Engineer: What surface of the target does the binder cover?

Analyst: One face of a helix, together with neighbouring strands and a short loop. The target is a DUF4177 domain-containing protein from Prevotellaceae, possibly just one domain of it. Every structure and binding outcome here is computed, not measured.

Engineer: The binder is a nanobody, numbered sequentially rather than by an antibody scheme.

Target sequence: MWGIYYKVNGKGQYKNYMDGTYTEMKKASDELIARATAKGFKMIRRAQGTGGVNLTYSDGKTRVEIVYVENERDREWLAFFDKCQAEREAKAA

Starting binder, our first template: QVQLQESGGGLVQPGGSLRLSCAASGTTLSYSRLGWYRQAPGKERELVASILNENMKGYAESVEGRFTISRDNVKNTLYLQMNSLKPEDTAMYYCRDFSTGSWGQGTQVTVSS

Computed backbone of the complex, before any changes:
């Protein structure tokens, strides 16, 4: 089951945007990117993996990180990464 | 057939360093979600380092600042550089490709004076 997760300004934990089939995920992603682009967001980073594509969009004030996951293992990986980032941010605060 | 093979473990004194390698065949590690796990005797296997790319790495609190995960896409190999090793780092170390769910066979790291 595919999923789209996002985080705003690198804070907090990744939030679930949708879960679904590849086709549903692709359609949701295209619509999300079209709306972000219409609001002046631009892609400032793109990373690829066998389990999905990670994108970062920004309008200069707000930064949105988008993560694509295909399965439960990808979700476990993301949860670990998210926990580590939260711990690092807490120490720096 | 996907195969992961760890190497580089051994016996080292406290404060020492080791570099673990995980060579892959039957799959491409480029852009995969990857990680290193370890399992000490009598404990559950735990994820200690993760990578998607150079800007998306995670480390367990117990190893942060001492361990560095990296990937060489040309050699199709995942690495774990372990510095300032402590007795509590003694464990069997495993690599994992999260995209395929594959595990390596493990390589033993023993830190003892």
């Amino acid at each position: 089951m595919w999923g789209i997760y996002y985080k705003v300004n690198g804070k907090g934990q990744y939030k679930n945007y949708m879960d679904g089939t590849y086709t549903e995920m692709k359609k949701a992603s295209d619509e999300l990117i079209a709306r972000a682009t219409a609001k002046g967001f631009k892609m400032i980073r793109r990373a690829q993996g066998t389990g999905g594509v990670n994108l970062t969009y920004s309008d200069g004030k707000t930064r949105v990180e988008i993560v694509y996951v295909e399965n439960e293992r990808d979700r476990e990986w993301l949860a670990f990464f998210d926990k580590c980032q939260a711990e690092r941010e807490a120490k720096a605060a | 057939q996907v195969q992961l093979q760890e190497s580089g473990g051994g016996l080292v004194q406290p404060g020492g360093s080791l570099r673990l390698s995980c060579a892959a065949s039957g799959t491409t590690l480029s852009y995969s979600r990857l990680g290193w796990y370890r399992q000490a005797p009598g404990k559950e296997r735990e994820l200690v380092a993760s990578i998607l790319n150079e800007n998306m790495k995670g480390y367990a609190e117990s190893v942060e600042g001492r361990f560095t995960i990296s990937r060489d896409n040309v050699k199709n190999t995942l690495y774990l550089q372990m510095n300032s090793l402590k007795p509590e780092d003694t464990a069997m170390y495993y690599c994992r490709d999260f995209s395929t769910g594959s595990w390596g066979q493990g390589t033993q790291v023993t830190v003892s004076s």

The first round pairs p.Ile51Asp in CDR2 with p.Gly101Val in CDR3. Ile51 grazes target Trp77, and Gly101 grazes target Arg73. Would the binder bind better or worse?

Analyst: Far worse, by prediction, with no reliable placement on the target. Neither old residue offers much contact, so the new charge or added bulk may disturb the nanobody's own shape. The template stays.

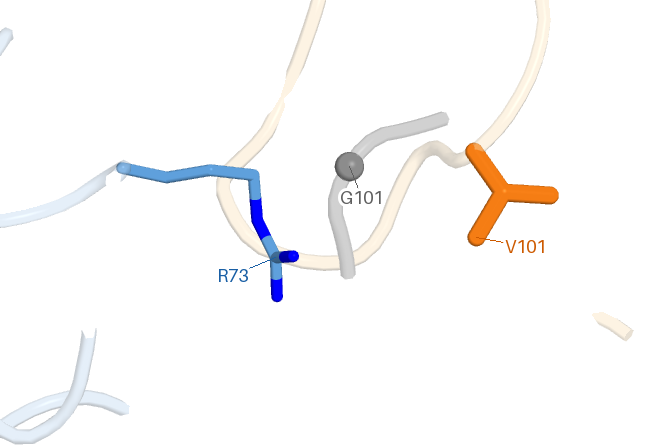
Binder p.Gly101Val laid onto the template's pose near target Arg73, with old side chains gray, new ones orange and target residues blue. These views use one predicted model apiece and draw its polar contacts as dashes; only those that persist from model to model count as bonds in the text.

Engineer: In CDR1, Ser30 has no steady contact, and Leu34's backbone hydrogen-bonds to target Trp77. Does the binder bind better with p.Ser30Asn and p.Leu34Ile?

Analyst: No, it is predicted to bind about the same, so neither is kept. Asn30 also lacks a steady partner, and Ile34 only brushes Trp77. Binder Ser50 gains a hydrogen bond to Trp77 while some packing elsewhere goes, so the changes may cancel.

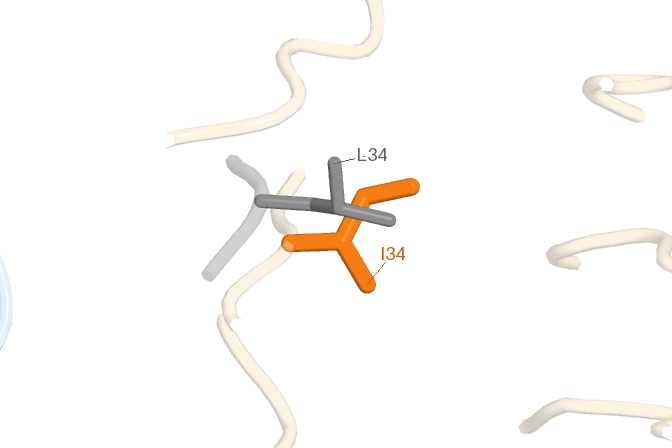
Binder p.Leu34Ile, with no target residue near enough to draw.

Engineer: Is a variant with p.Leu34Arg and p.Leu52Pro going to bind worse? Leu34 has that backbone bond, and Leu52 in CDR2 rests against target Asn54 and Trp77.

Analyst: Yes, far worse in the prediction, and its position is uncertain. Arginine may put charge where the fold needs a hydrophobic residue, or proline may distort CDR2. Both are dropped.

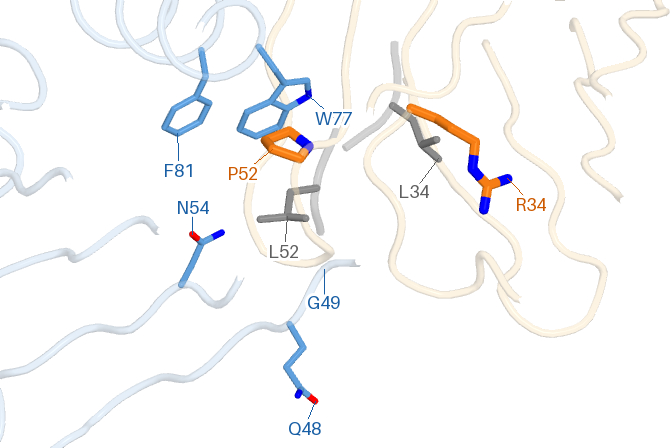
Binder p.Leu52Pro and p.Leu34Arg laid onto the template's pose near target Asn54, Trp77 and Phe81.

Engineer: Tyr31 in CDR1 lies against target Gln48 and Gly49, with a backbone bond to Thr50. Does p.Tyr31Phe cost us anything?

Analyst: No, predicted binding holds, though the template keeps tyrosine. Phe31 still covers Gly49, its backbone bond moves to target Gly51, and binder Ser99 loses a bond to Thr50. The hydroxyl seems dispensable.

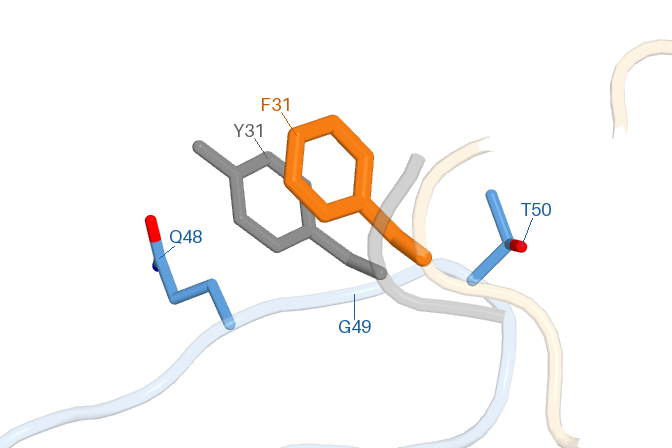
Binder p.Tyr31Phe beside target Gln48, Gly49 and Thr50.

Engineer: Quick question: do p.Tyr31Ile and p.Leu52Val, replacing that ring and the leucine against target Trp77, improve binding?

Analyst: No, modelled binding is worse, with no dependable pose, and both are dropped. Both new residues branch close to the backbone, which may suit these loops poorly, but their effects can't be separated.

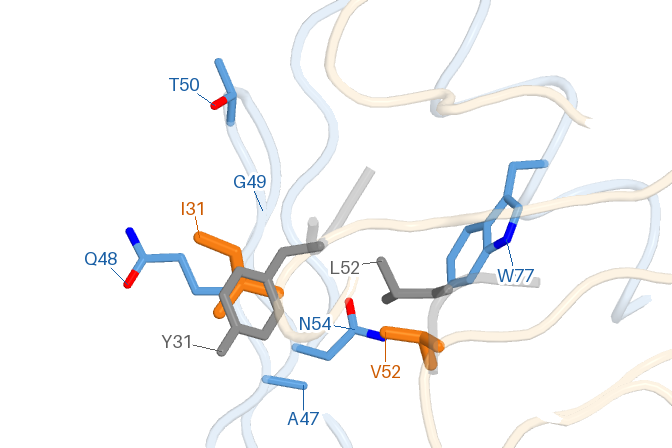
Binder p.Tyr31Ile and p.Leu52Val near target Gln48, Gly49, Asn54 and Trp77.

Engineer: Would binding be better or worse after p.Leu52Gly, which removes the side chain touching target Asn54 and Trp77?

Analyst: Better, the prediction says, and this becomes the template. Binder Gly52 only skims target Trp77 and Phe81. However, binder Arg33 now meets target Gly52 and bonds to Val53's backbone, while binder Ser50 bonds to Trp77. Some contacts go, including Leu34's backbone bond. Extra room or flexibility probably lets the neighbours settle, something proline and valine would not offer.

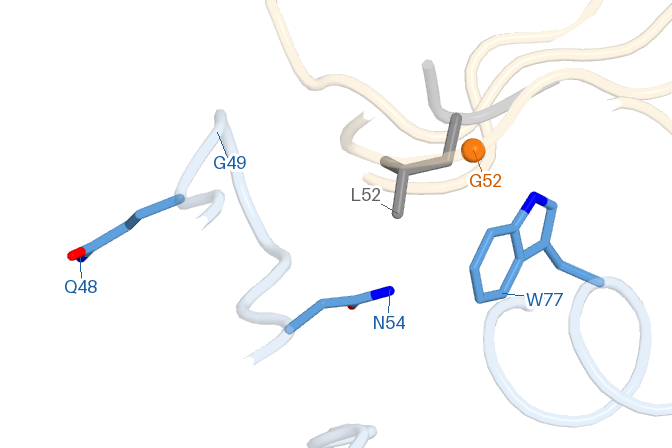
Binder p.Leu52Gly near target Gln48, Gly49, Asn54 and Trp77.

Engineer: Tyr31 now sits on target Ala47 and Gln48. Phe98 in CDR3 presses against target Arg73 and Trp77, and its backbone bonds to Arg73. Is binding better with p.Tyr31Ser and p.Phe98Asn?

Analyst: No, it is computed to be far worse, without a trustworthy pose. Each edit trades a broad ring for a small polar group, so either could remove important packing. We keep the template.

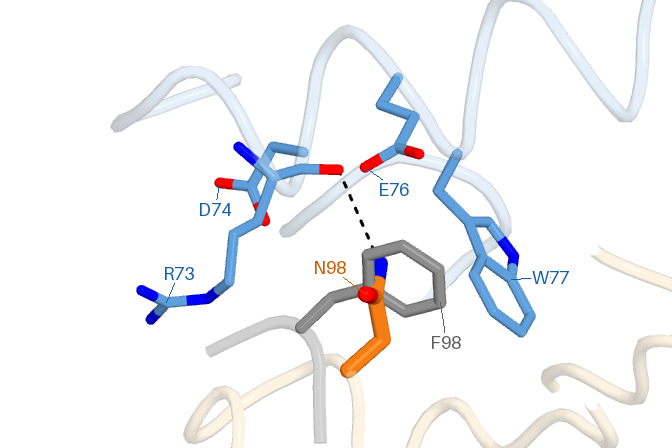
Binder p.Phe98Asn near target Arg73, Asp74, Glu76 and Trp77.

Engineer: Met56 in CDR2 nestles against target Trp77 and Phe81. Is p.Met56Pro going to bind worse?

Analyst: Yes, far worse as modelled, so methionine stays. Pro56 makes only glancing contact with Phe81. It probably lacks the reach to fit against both rings, and it also constrains the backbone.

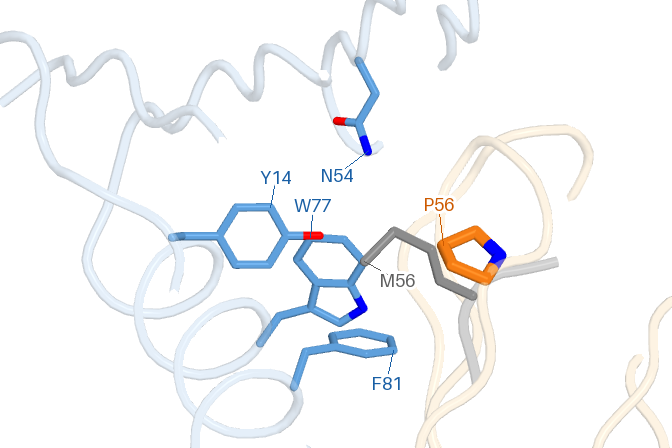
Binder p.Met56Pro near target Tyr14, Trp77 and Phe81.

Engineer: Ser32 in CDR1 grazes target Thr50. Glu54 in CDR2 contacts target Arg45 and Ala47, forming a salt bridge with the arginine. Do p.Ser32Ala and p.Glu54Asp cost us anything?

Analyst: No, predicted binding improves, and both enter the template. Ala32 just brushes target Gly51. Asp54 gives up the salt bridge, bonds through its backbone to Arg45, and both packs against and hydrogen-bonds to target Asn54, despite the like charge of target Glu65 nearby. The shorter side chain may fit the strands more snugly, though neither edit can claim the gain alone.

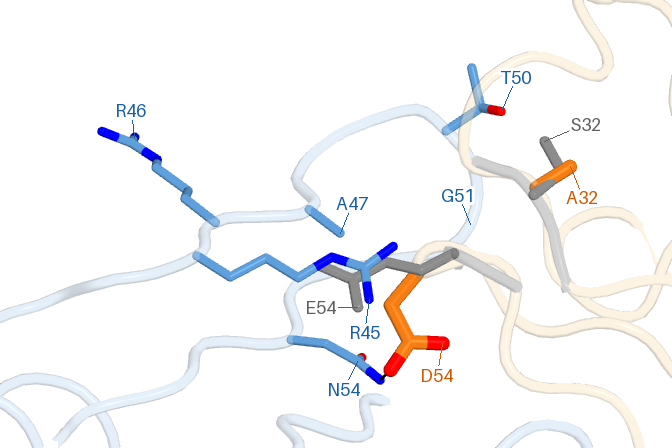
Binder p.Glu54Asp and p.Ser32Ala near target Arg45, Ala47, Thr50, Gly51 and Asn54.

Engineer: Met56 still lies against target Trp77 and Phe81. Does p.Met56Ile make the binder bind better?

Analyst: No, it is expected to bind worse and is dropped. Ile56 only skims target Arg45 and Phe81, and binder Asn53 stops packing against target Asn54. Hydrophobicity alone seems insufficient, since isoleucine, like proline, lacks methionine's flexible length.

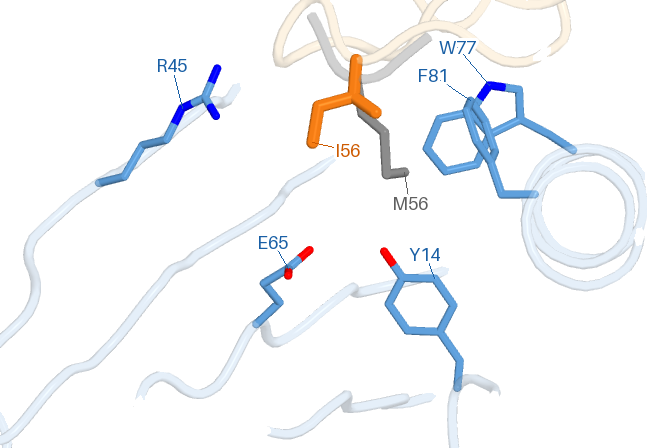
Binder p.Met56Ile near target Arg45, Trp77 and Phe81.

Engineer: Better or worse after p.Phe98Asn alone? The ring still meets target Arg73 and Trp77.

Analyst: Far worse, apparently, and the prediction finds no convincing pose. This edit is therefore damaging even with Tyr31 intact. Asparagine could still supply the backbone bond, so the missing aromatic surface is the likely cause. Phe98 stays.

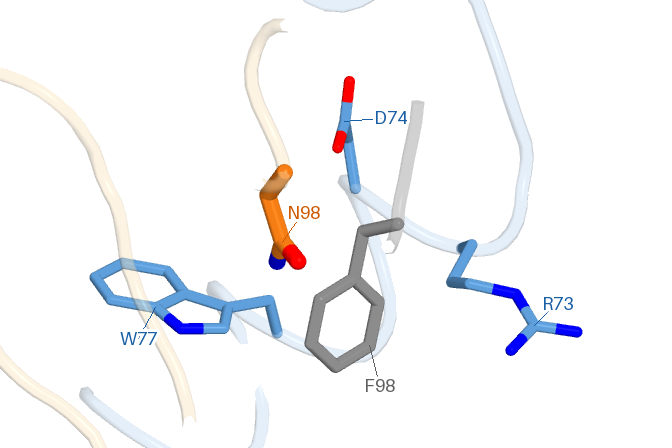
Binder p.Phe98Asn beside target Arg73, Asp74 and Trp77.

Engineer: Lys57 in CDR2 brushes target Phe81. Ser99 in CDR3 sits against target Gly51, bonding to its backbone and, through its own backbone, to Arg73. Is binding better with p.Lys57Thr and p.Ser99Thr?

Analyst: No, far worse by prediction, so neither is kept. Thr57 grazes target Phe81 and Arg88. Thr99 touches target Thr50 and Gly51 and keeps the Arg73 bond, but loses the bond to Gly51. Binder Met56 also comes off Trp77. The extra methyl at 99 may crowd the target's loop, though either edit could be responsible.

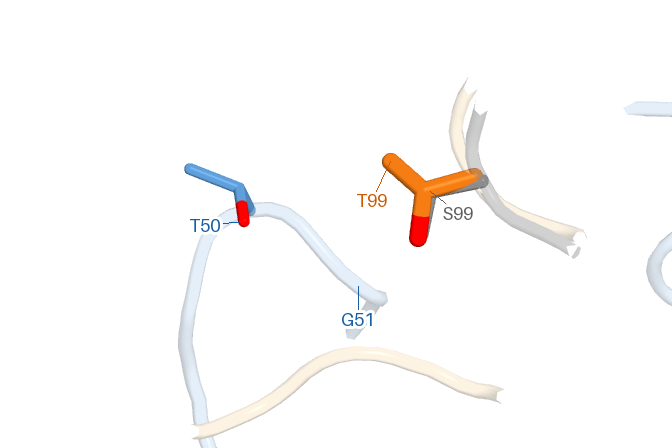
Binder p.Ser99Thr beside target Thr50 and Gly51.

Engineer: Arg33 in CDR1 forms a salt bridge with target Asp74 and hydrogen-bonds to target Asn54 and the backbones of Gly51 and Tyr68. It also lies along target Gly51, Gly52 and Trp77. Is p.Arg33Pro going to bind worse?

Analyst: Yes, predicted binding is far worse, and no pose is credible. Proline has neither the charge nor the hydrogen-bond donors that appear to tie the target's helix and strands to CDR1. The template is unchanged.

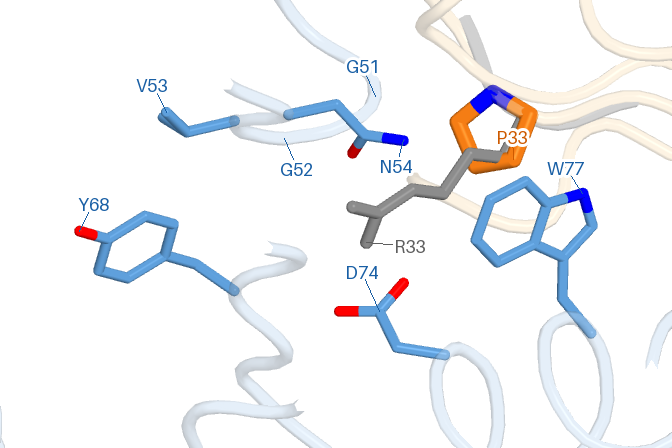
Binder p.Arg33Pro laid onto the template's pose near target Asn54, Tyr68, Asp74 and Trp77.

Engineer: Ser50 in CDR2 hydrogen-bonds to target Trp77 and touches Phe80 and Phe81. Does p.Ser50Thr cost us anything?

Analyst: Yes, modelled binding falls, so serine stays. Thr50 packs against these rings but loses the hydrogen bond, and binder Met56 loses its contact with Trp77. The space seems too tight for an added methyl.

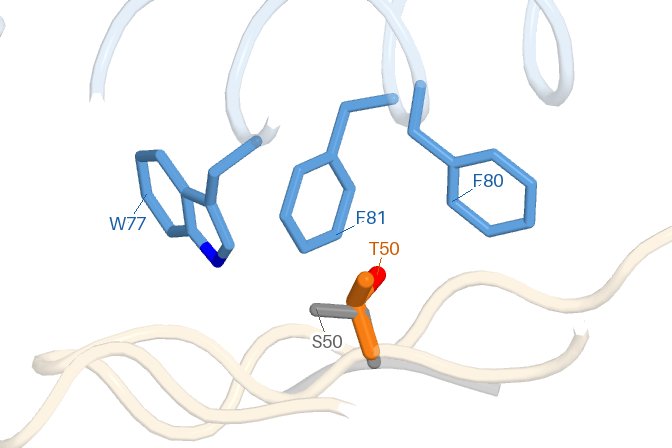
Binder p.Ser50Thr among target Trp77, Phe80 and Phe81.

Engineer: Gly58 in CDR2 lightly touches target Phe80, Phe81 and Cys84. Does p.Gly58Tyr improve binding?

Analyst: No, it is computed to bind far worse, with no settled placement, and is dropped. A ring might seem a good match for phenylalanines, but the helix probably passes too close to leave room for it.

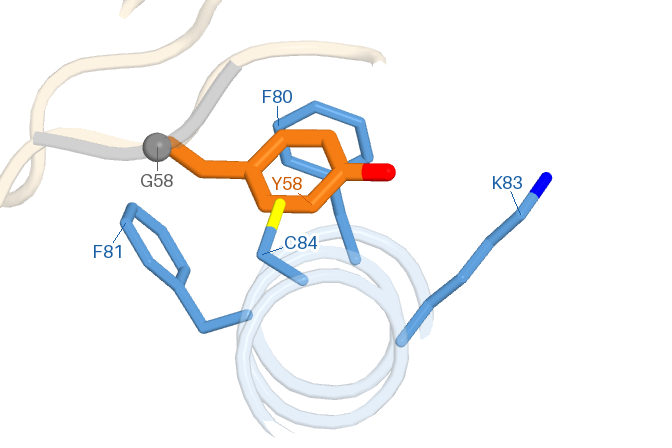
Binder p.Gly58Tyr laid onto the template's pose near target Phe80, Phe81 and Cys84.

Engineer: Binder Asp54 bonds to target Arg45 and Asn54, and Met56 rests on target Trp77 and Phe81. Better or worse after p.Asp54Ser with p.Met56Phe?

Analyst: Far worse, according to the prediction, and both are dropped. Ser54 keeps only the backbone bond to Arg45, and binder Asn53 loses bonds to target Ala47 and Asn54. Phe56 still meets both rings. The weakened polar network is a plausible cause, but a bulkier, stiffer residue at 56 could also shift the loop.

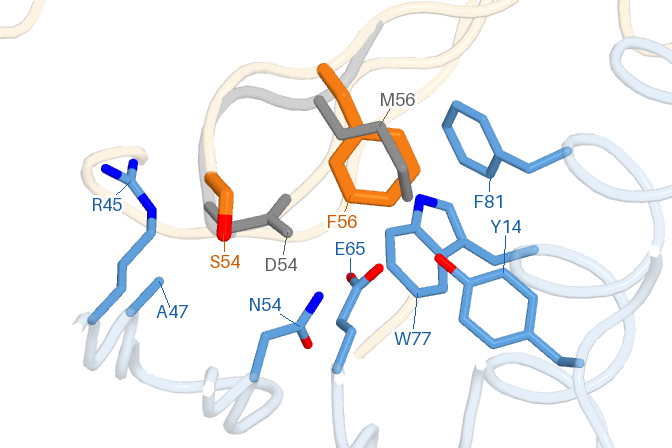
Binder p.Met56Phe and p.Asp54Ser near target Arg45, Asn54, Trp77 and Phe81.

Engineer: Does the binder bind better with p.Arg33Gln, at the residue that bridges to target Asp74 and bonds to the strands and loop?

Analyst: No, far worse as predicted, with no reliable pose, so arginine stays. Glutamine can donate hydrogen bonds and spares the backbone proline's constraint, yet it does not substitute either. That points to arginine's charge and reach.

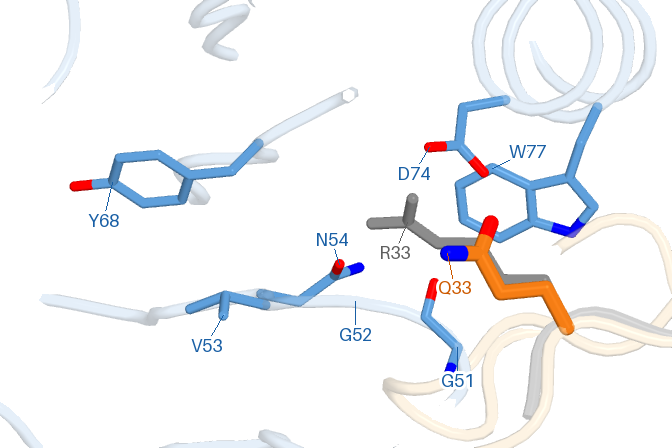
Binder p.Arg33Gln laid onto the template's pose near target Asn54, Tyr68, Asp74 and Trp77.

Engineer: Which design comes out best overall?

Analyst: The template carrying p.Ser32Ala, p.Leu52Gly and p.Glu54Asp. It is predicted to bind far better than the start, and its interface is modelled with confidence.

Its sequence: QVQLQESGGGLVQPGGSLRLSCAASGTTLSYARLGWYRQAPGKERELVASIGNDNMKGYAESVEGRFTISRDNVKNTLYLQMNSLKPEDTAMYYCRDFSTGSWGQGTQVTVSS

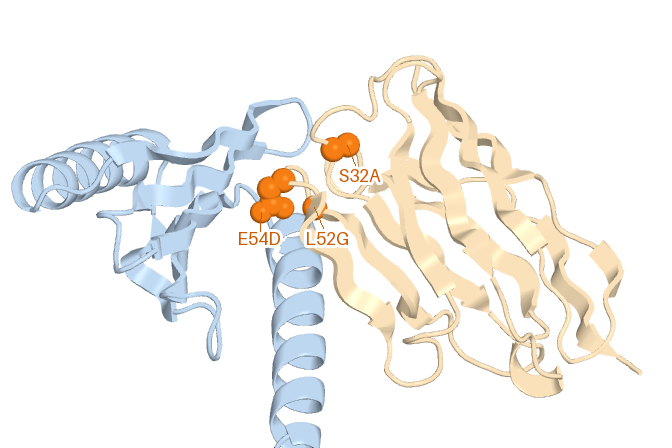
The whole final complex, with the target pale blue, the binder pale orange and side chains that differ from the start as orange spheres.

Engineer: So what does this target want from a binder?

Analyst: The predictions favor a close fit around target Trp77. On the binder, that means arginine at 33 reaching target Asp74, an aromatic ring at 98 against target Arg73 and Trp77, and flexible methionine at 56 against Trp77 and Phe81. Small residues do best beside the target's aromatic patch: serine at 50 and glycine at 52 and 58.

Along the strands and loop, they favor hydrogen bonds from binder Asn53, Asp54 and Ser99, with either tyrosine or phenylalanine at 31, though the support for 54 and 99 comes from paired edits. Binder Glu61, Glu64 and Arg96 form modelled salt bridges with target Lys91, Arg88 and Glu76 respectively, and Leu47 touches target Phe80, but no round probes these.

The changes to avoid, by prediction, are removing the charge at binder position 33 or the ring at 98, shortening or stiffening the side chain at 56, and adding bulk at 50 or 58.